Interviewer: The target is a carrier domain-containing protein from Morganellaceae: MKDLETIAKEIREFIENNISVFDDEIELLDDTNIFTSGLVNSLFAMRLLCFIEEKCAVTIPDEYIERENFVSINAMLELINKIRG

The starting nanobody, numbered sequentially like the target, is: EVQLLESGGGEVQPGGSLRLSCAASGFTFSSSAMHWYRQAPGKQREWVSTILEDGFKAYASSVKGRFTISRDNAKNTLYLQMSSLRAEDTAVYYCAKPVDDDGLLNDPLYWGQGTLVTVKP

Here is the predicted structure of the unmutated complex.
């Protein structure tokens, strides 16, 4: 089972590889809302869902498939903790 | 005006298959994400599957491995191939598209009228 620090780094790299280039001044912090900041669009949540399931070898229950669980790196780590714990 | 018209619902035995279609008009189909949702009796409408304009596909855990979303941009048609159907798949199935080009989770959607799928117990 991967530790949360490793998972956070992988999520960060995934987001950074998909960042829109139109606003270079936005910094991606662990609590940055990636949708309202304009870094990615809201459909990117679907790509994050699949990425997390693959990288963490988890199945995200349907009741947790909500925008709020994908808005930031910290939100996704909390989601993964809920699923694993 | 956006119009979404689902078809292909019906009654099926457990383990059976159905293919749903959604005829779309009133927008540039090839540039839009498309979704399937469903609503079982007495339950809230739930997401089933999404296909993005570039062909990326995502599925709810309850249907992964059994359902396949696809699109035919030449016919402006969205499909859902359902297999290994179970009683819990009984629902009205809805085609949906974002009002804006990137909507899904908690965002406004245009909806079709729905098509009923009944899997006999």
């Amino acid at each position: 089972m991967k530790d949360l620090e490793t998972i956070a780094k992988e999520i960060r790299e995934f987001i950074e590889n998909n960042i829109s280039v139109f606003d270079d001044e936005i910094e991606l912090l662990d609590d940055t809302n990636i949708f309202t900041s304009g870094l990615v669009n809201s459909l990117f949540a679907m790509r994050l869902l699949c990425f997390i399931e693959e990288k963490c070898a988890v199945t995200i229950p349907d009741e947790y498939i909500e925008r709020e669980n994908f808005v930031s790196i910290n939100a996704m780590l909390e989601l993964i903790n809920k699923i694993r714990g | 005006e956006v119009q979404l018209l689902e078809s292909g619902g019906g009654e099926v035995q457990p383990g059976g298959s159905l293919r749903l279609s959604c005829a779309a008009s009133g927008f540039t189909f090839s540039s839009s994400a498309m979704h399937w949702y469903r609503q079982a009796p007495g339950k809230q409408r739930e997401w089933v599957s999404t296909i993005l304009e570039d062909g990326f596909k995502a599925y709810a855990s309850s249907v992964k491995g059994r359902f396949t979303i696809s699109r035919d941009n030449a016919k402006n048609t969205l499909y859902l191939q359902m297999s290994s159907l179970r009683a819990e798949d009984t629902a009205v199935y809805y085609c949906a598209k974002p009002v804006d080009d990137d909507g899904l989770l908690n965002d406004p959607l245009y909806w079709g009228q729905g098509t009923l799928v009944t899997v006999k117990p």

Designer: All structures and binding effects here are computed, and would need experiments to confirm them.

Interviewer: What happens with D101N and L105W in the binder's CDR3?

Designer: Predicted affinity rises, and this candidate becomes the incumbent. Leucine rested against target E66 and R67; the broader tryptophan also reaches A45, M46, I65 and F70. Binder D102 gains a hydrogen bond to the target's S42 backbone. Position 101 only grazes target L43 either way, so covering more nonpolar surface with tryptophan is the likelier cause, though neither mutation is tested alone.

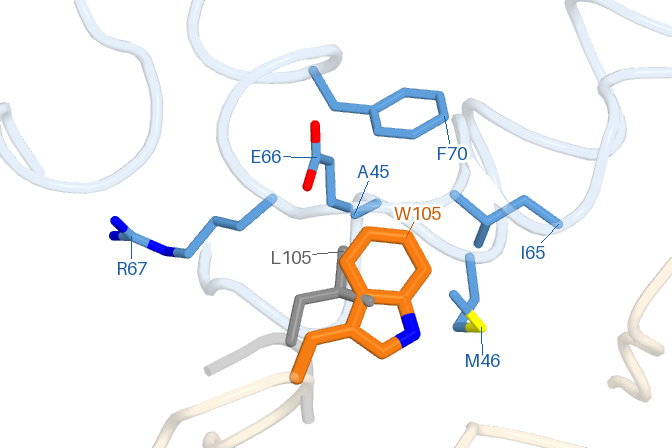
L105W is shown with target A45, M46, I65, E66, R67 and F70, the old side chain gray, the new orange and the target blue. These views use one predicted model apiece and draw its polar contacts as dashes; a bond that most other predictions lack is treated as absent in the text.

Interviewer: Building on that, what about A58V in CDR2 and G103V in CDR3?

Designer: The candidate ranks far lower. V58 extends alanine's contact with target M46 to L49 and C50, but binder F56 loses M46. V103 no longer brushes target S42, and neighboring D102 loses its N41 packing and its new hydrogen bond. The branched side chains may displace their neighbors.

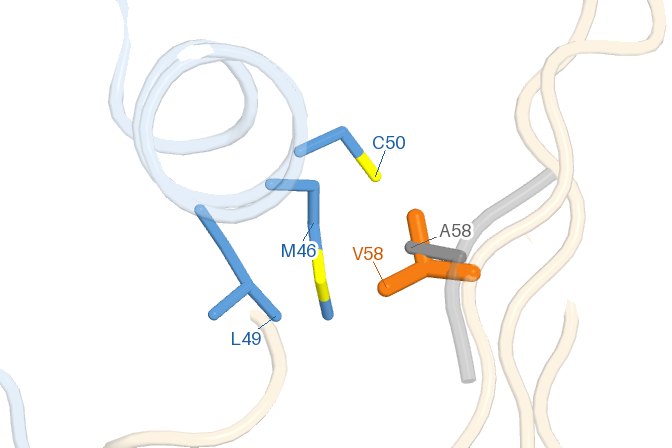
A58V is shown with target M46, L49 and C50.

Interviewer: And T50I with L52G, both in CDR2?

Designer: Predicted affinity falls sharply. In the incumbent, T50 lies against target M46, and L52 against L43 and R47. The candidate has no reliable pose, so I can only infer that glycine removes useful packing or isoleucine crowds the methionine.

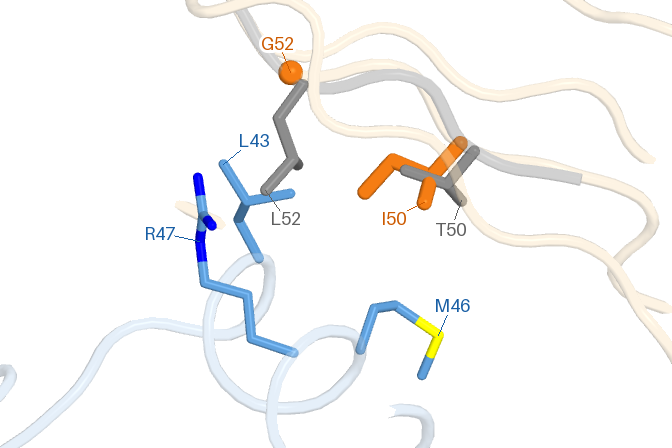
T50I and L52G appear beside target L43, M46 and R47.

Interviewer: How do Y59W in CDR2 and G103M fare?

Designer: They make a much poorer predicted binder. Tryptophan skims target L49 just as tyrosine did, so the larger ring adds no packing. M103 only brushes target S42, and binder D102 again loses its bond to that residue's backbone. The loop may need glycine's flexibility at 103.

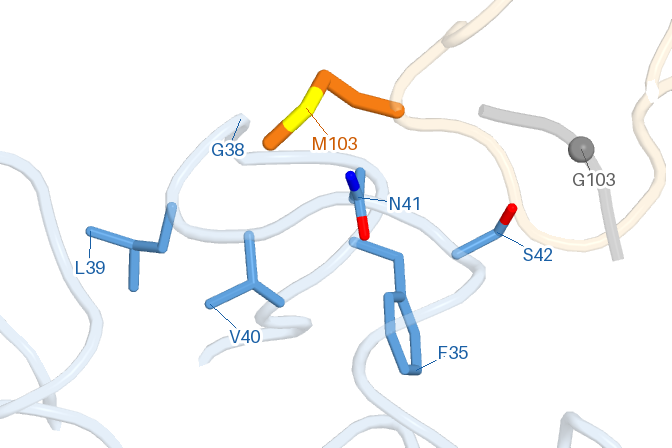
G103M is shown near target V40, N41 and S42, with the old binder laid onto the new pose.

Interviewer: Suppose CDR3 takes D102W and W105G?

Designer: That is computed to be strongly unfavorable. W102 lies against target F35, S42 and R67, but gives up aspartate's hydrogen bonds to S42. Glycine at 105 makes no lasting contact, vacating the patch tryptophan covered. The new packing apparently cannot repay those losses.

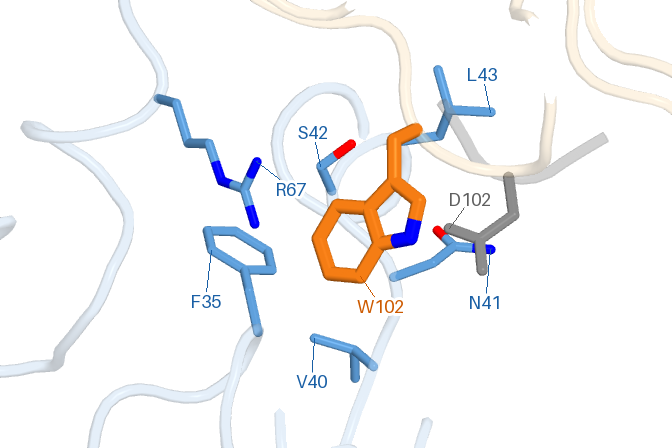
D102W is drawn with target F35, N41, S42 and R67.

Interviewer: What do N101Q and G103D do?

Designer: Predicted affinity decreases. Glutamine, like asparagine, hardly meets target L43, and D103 only grazes S42. Binder D102 loses its bond to the S42 backbone, and W105 comes off target M46. Side chains with little contact of their own may still shape the loop.

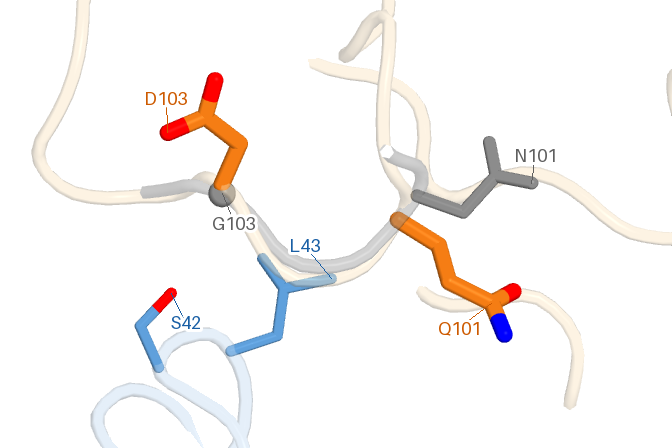
G103D and N101Q appear with target S42 and L43.

Interviewer: What about D102W with N106R?

Designer: This pair ranks much lower. It removes the aspartate that bonds to target S42, while the replaced N106 had no stable contact. Arginine might be repelled by target R67, but without a dependable pose that is speculation.

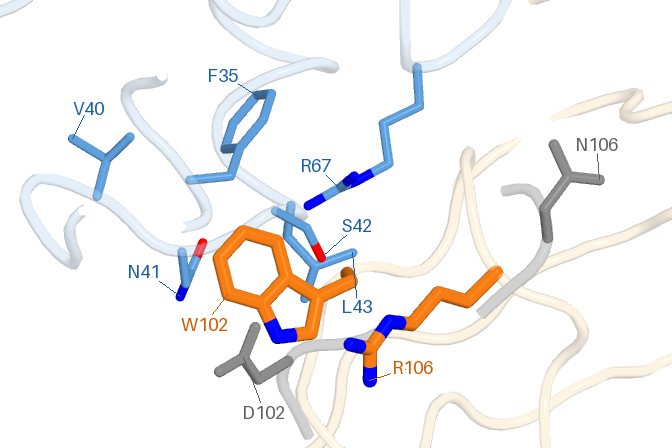
D102W and N106R are laid onto the earlier design's pose near target N41, S42 and R67.

Interviewer: Back in CDR2, how do F56L and A58S compare with the incumbent?

Designer: Predicted affinity falls steeply. Leucine keeps phenylalanine's contacts with target R47 and C50 but loses M46, and polar serine merely brushes the methionine that alanine rested on. Binder D102 also loses its bond to the S42 backbone. Poorer nonpolar cover around M46 is a plausible cause.

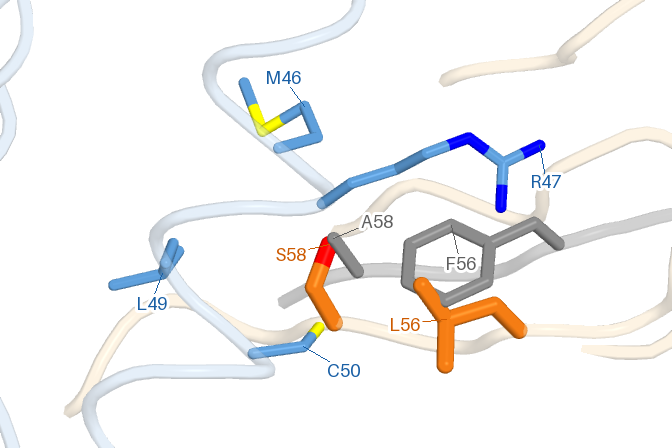
F56L and A58S are shown with target M46, R47, L49 and C50.

Interviewer: And D102E with L104R in CDR3?

Designer: The result is a far poorer predicted binder. Glutamate keeps the charge but loses the bonds to target S42, suggesting that length matters. R104 trades leucine's packing against S42 and M46 for a backbone hydrogen bond to S42, putting a charge where a nonpolar group sat. Binder N106 gains contact with target R67, evidently too little to compensate.

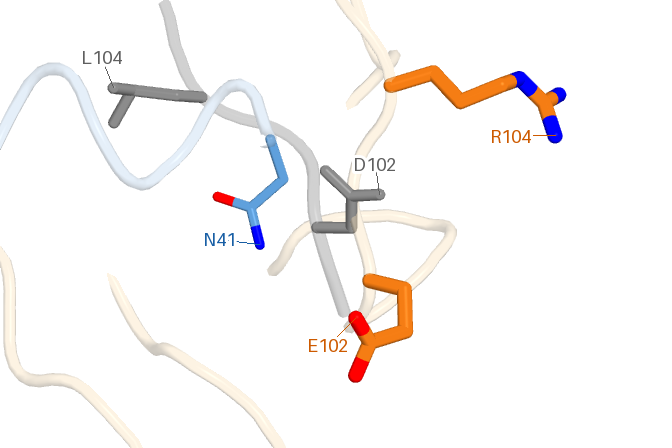
L104R and D102E are shown with target N41, the old binder laid onto the new pose.

Interviewer: Where do D102H and G103N land?

Designer: They rank far lower. Histidine only skims target S42, losing aspartate's hydrogen bonds and N41 packing. N103 stays as marginal as glycine was, while binder L104 loses target M46. Being polar seems insufficient at 102 without the geometry to match.

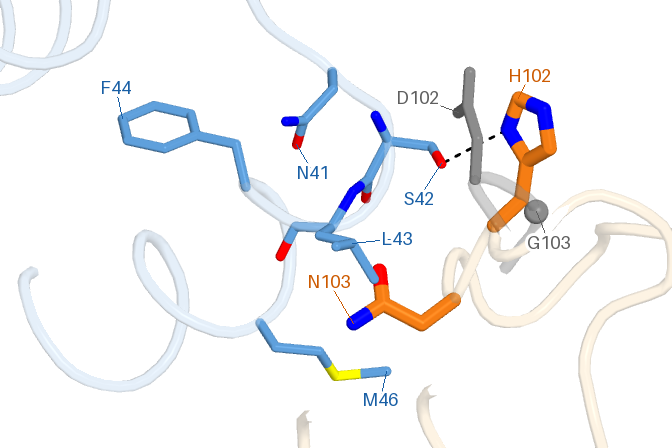
D102H and G103N appear with target N41, S42, L43 and M46.

Interviewer: What comes of two phenylalanines, L52F and G103F?

Designer: Predicted affinity decreases greatly. L52 fitted against target L43 and R47, and G103 lay just within reach of S42 and L43. Either ring could be too bulky, but no trustworthy pose emerges to show how.

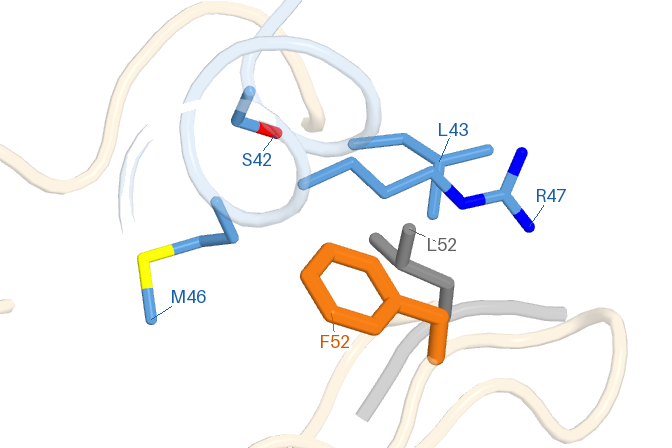
L52F is drawn with target S42, L43, M46 and R47.

Interviewer: How about D102W paired with W105L?

Designer: The combination is computed to be highly unfavorable. W102 contacts target F35, S42, A45 and R67 and keeps a bond to S42 through its own backbone, but aspartate's side-chain bond is gone. Leucine retains only a glancing touch on target I65 from tryptophan's whole patch. Again, a ring at 102 seems no substitute for one at 105.

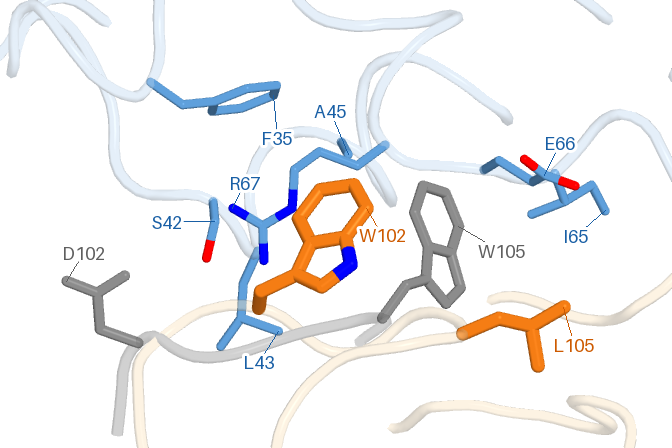
W105L and D102W are shown with target F35, S42, A45, I65 and R67.

Interviewer: What happens with the binder's H35F in CDR1 and L104I in CDR3?

Designer: Predicted affinity increases, and both mutations join the incumbent. Histidine scarcely reached target L43, whereas phenylalanine settles against L43 and M46. Isoleucine keeps leucine's contacts with S42 and M46 and adds L43 and R67. The backbones of binder N101 and G103 gain hydrogen bonds to target N41 and S42, respectively. A closer nonpolar fit probably helps, though the credit cannot be divided.

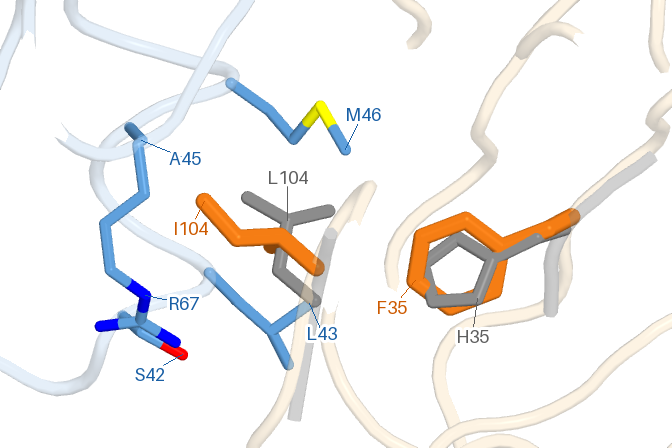
L104I and H35F appear with target S42, L43, M46 and R67.

Interviewer: From there, what do D102P and N106D do?

Designer: They give a much poorer predicted binder. Position 106, previously without a stable partner, forms a salt bridge with target R67. Proline touches target L43 and bonds to S42 through its backbone, but lacks aspartate's hydrogen-bonding side chain. Binder A33, F35 and N101 lose their respective contacts with L43, M46 and N41, perhaps because proline reshapes the loop.

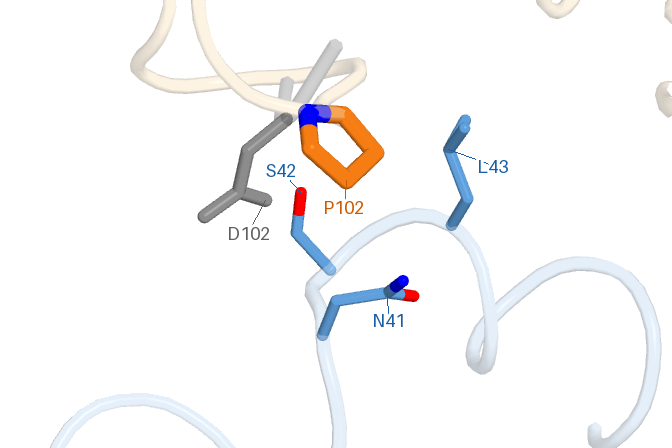
D102P is shown with target N41, S42 and L43.

Interviewer: And F56D with W105N?

Designer: Predicted affinity falls a long way. F56 covered target R47 and C50, and W105 the patch around M46, I65 and F70. Small polar replacements presumably cannot supply that packing, although the candidate's placement is too uncertain to tell.

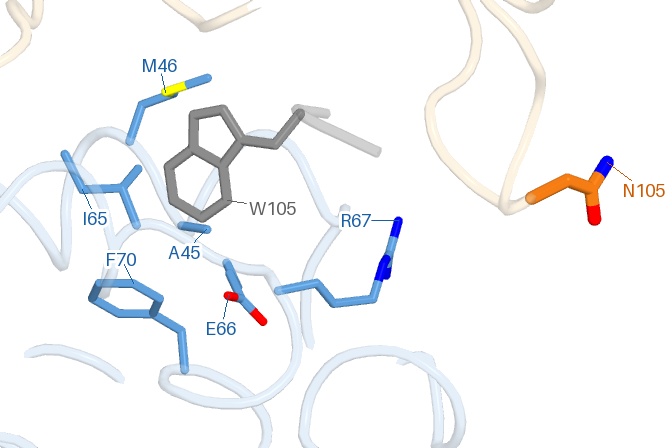
W105N is laid onto the earlier design's pose beside target M46, I65, R67 and F70.

Interviewer: What about D54Y and Y59Q in CDR2?

Designer: That candidate ranks far lower. Tyrosine removes the charge behind D54's salt bridge with target R47, while Y59 had only slight contact with L49. The lost bridge is the likelier explanation, but there is no reliable pose and the mutations are not separated.

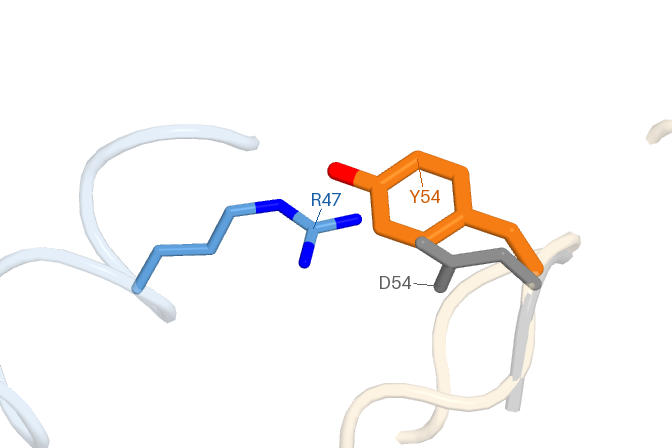
D54Y is laid onto the earlier design's pose beside target R47.

Interviewer: Which design stands highest overall?

Designer: The incumbent carrying H35F, D101N, L104I and L105W. It ranks far higher than the start, and its interface is predicted with confidence: EVQLLESGGGEVQPGGSLRLSCAASGFTFSSSAMFWYRQAPGKQREWVSTILEDGFKAYASSVKGRFTISRDNAKNTLYLQMSSLRAEDTAVYYCAKPVDNDGIWNDPLYWGQGTLVTVKP

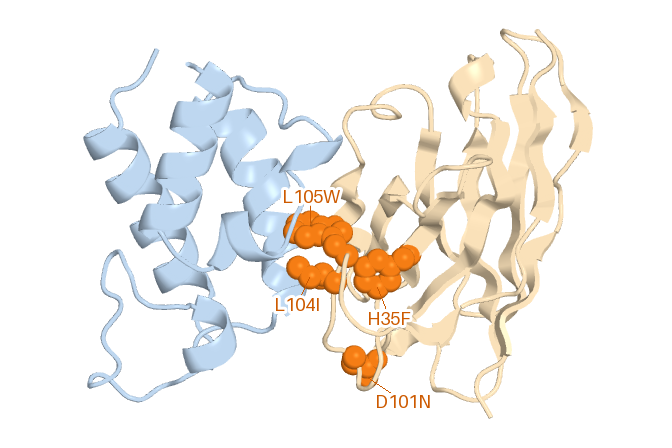
The whole final complex is shown with the target pale blue, the binder pale orange and the side chains that differ from the start as orange spheres.

Interviewer: So what does this target want from a binder?

Designer: The predictions favor close nonpolar cover of target L43 and M46, here from binder F35 and I104, supported by A33, W47, T50, L52 and a small A58. They favor a large aromatic at 105 reaching target I65 and F70, and keeping F56 against R47 and C50.

Around that core, they favor a short aspartate at 102 bonding to target S42, with glycine beside it at 103. Binder D54, K64 and D107 form salt bridges with target R47, E53 and R67, and binder S61 and S62 hydrogen-bond to target D62, though of those only D54 is varied.

They disfavor replacing D102 or G103, shrinking the aromatics at 56 and 105, and adding contacts at the expense of established ones. Since the mutations all come in pairs, each single-position preference remains an inference.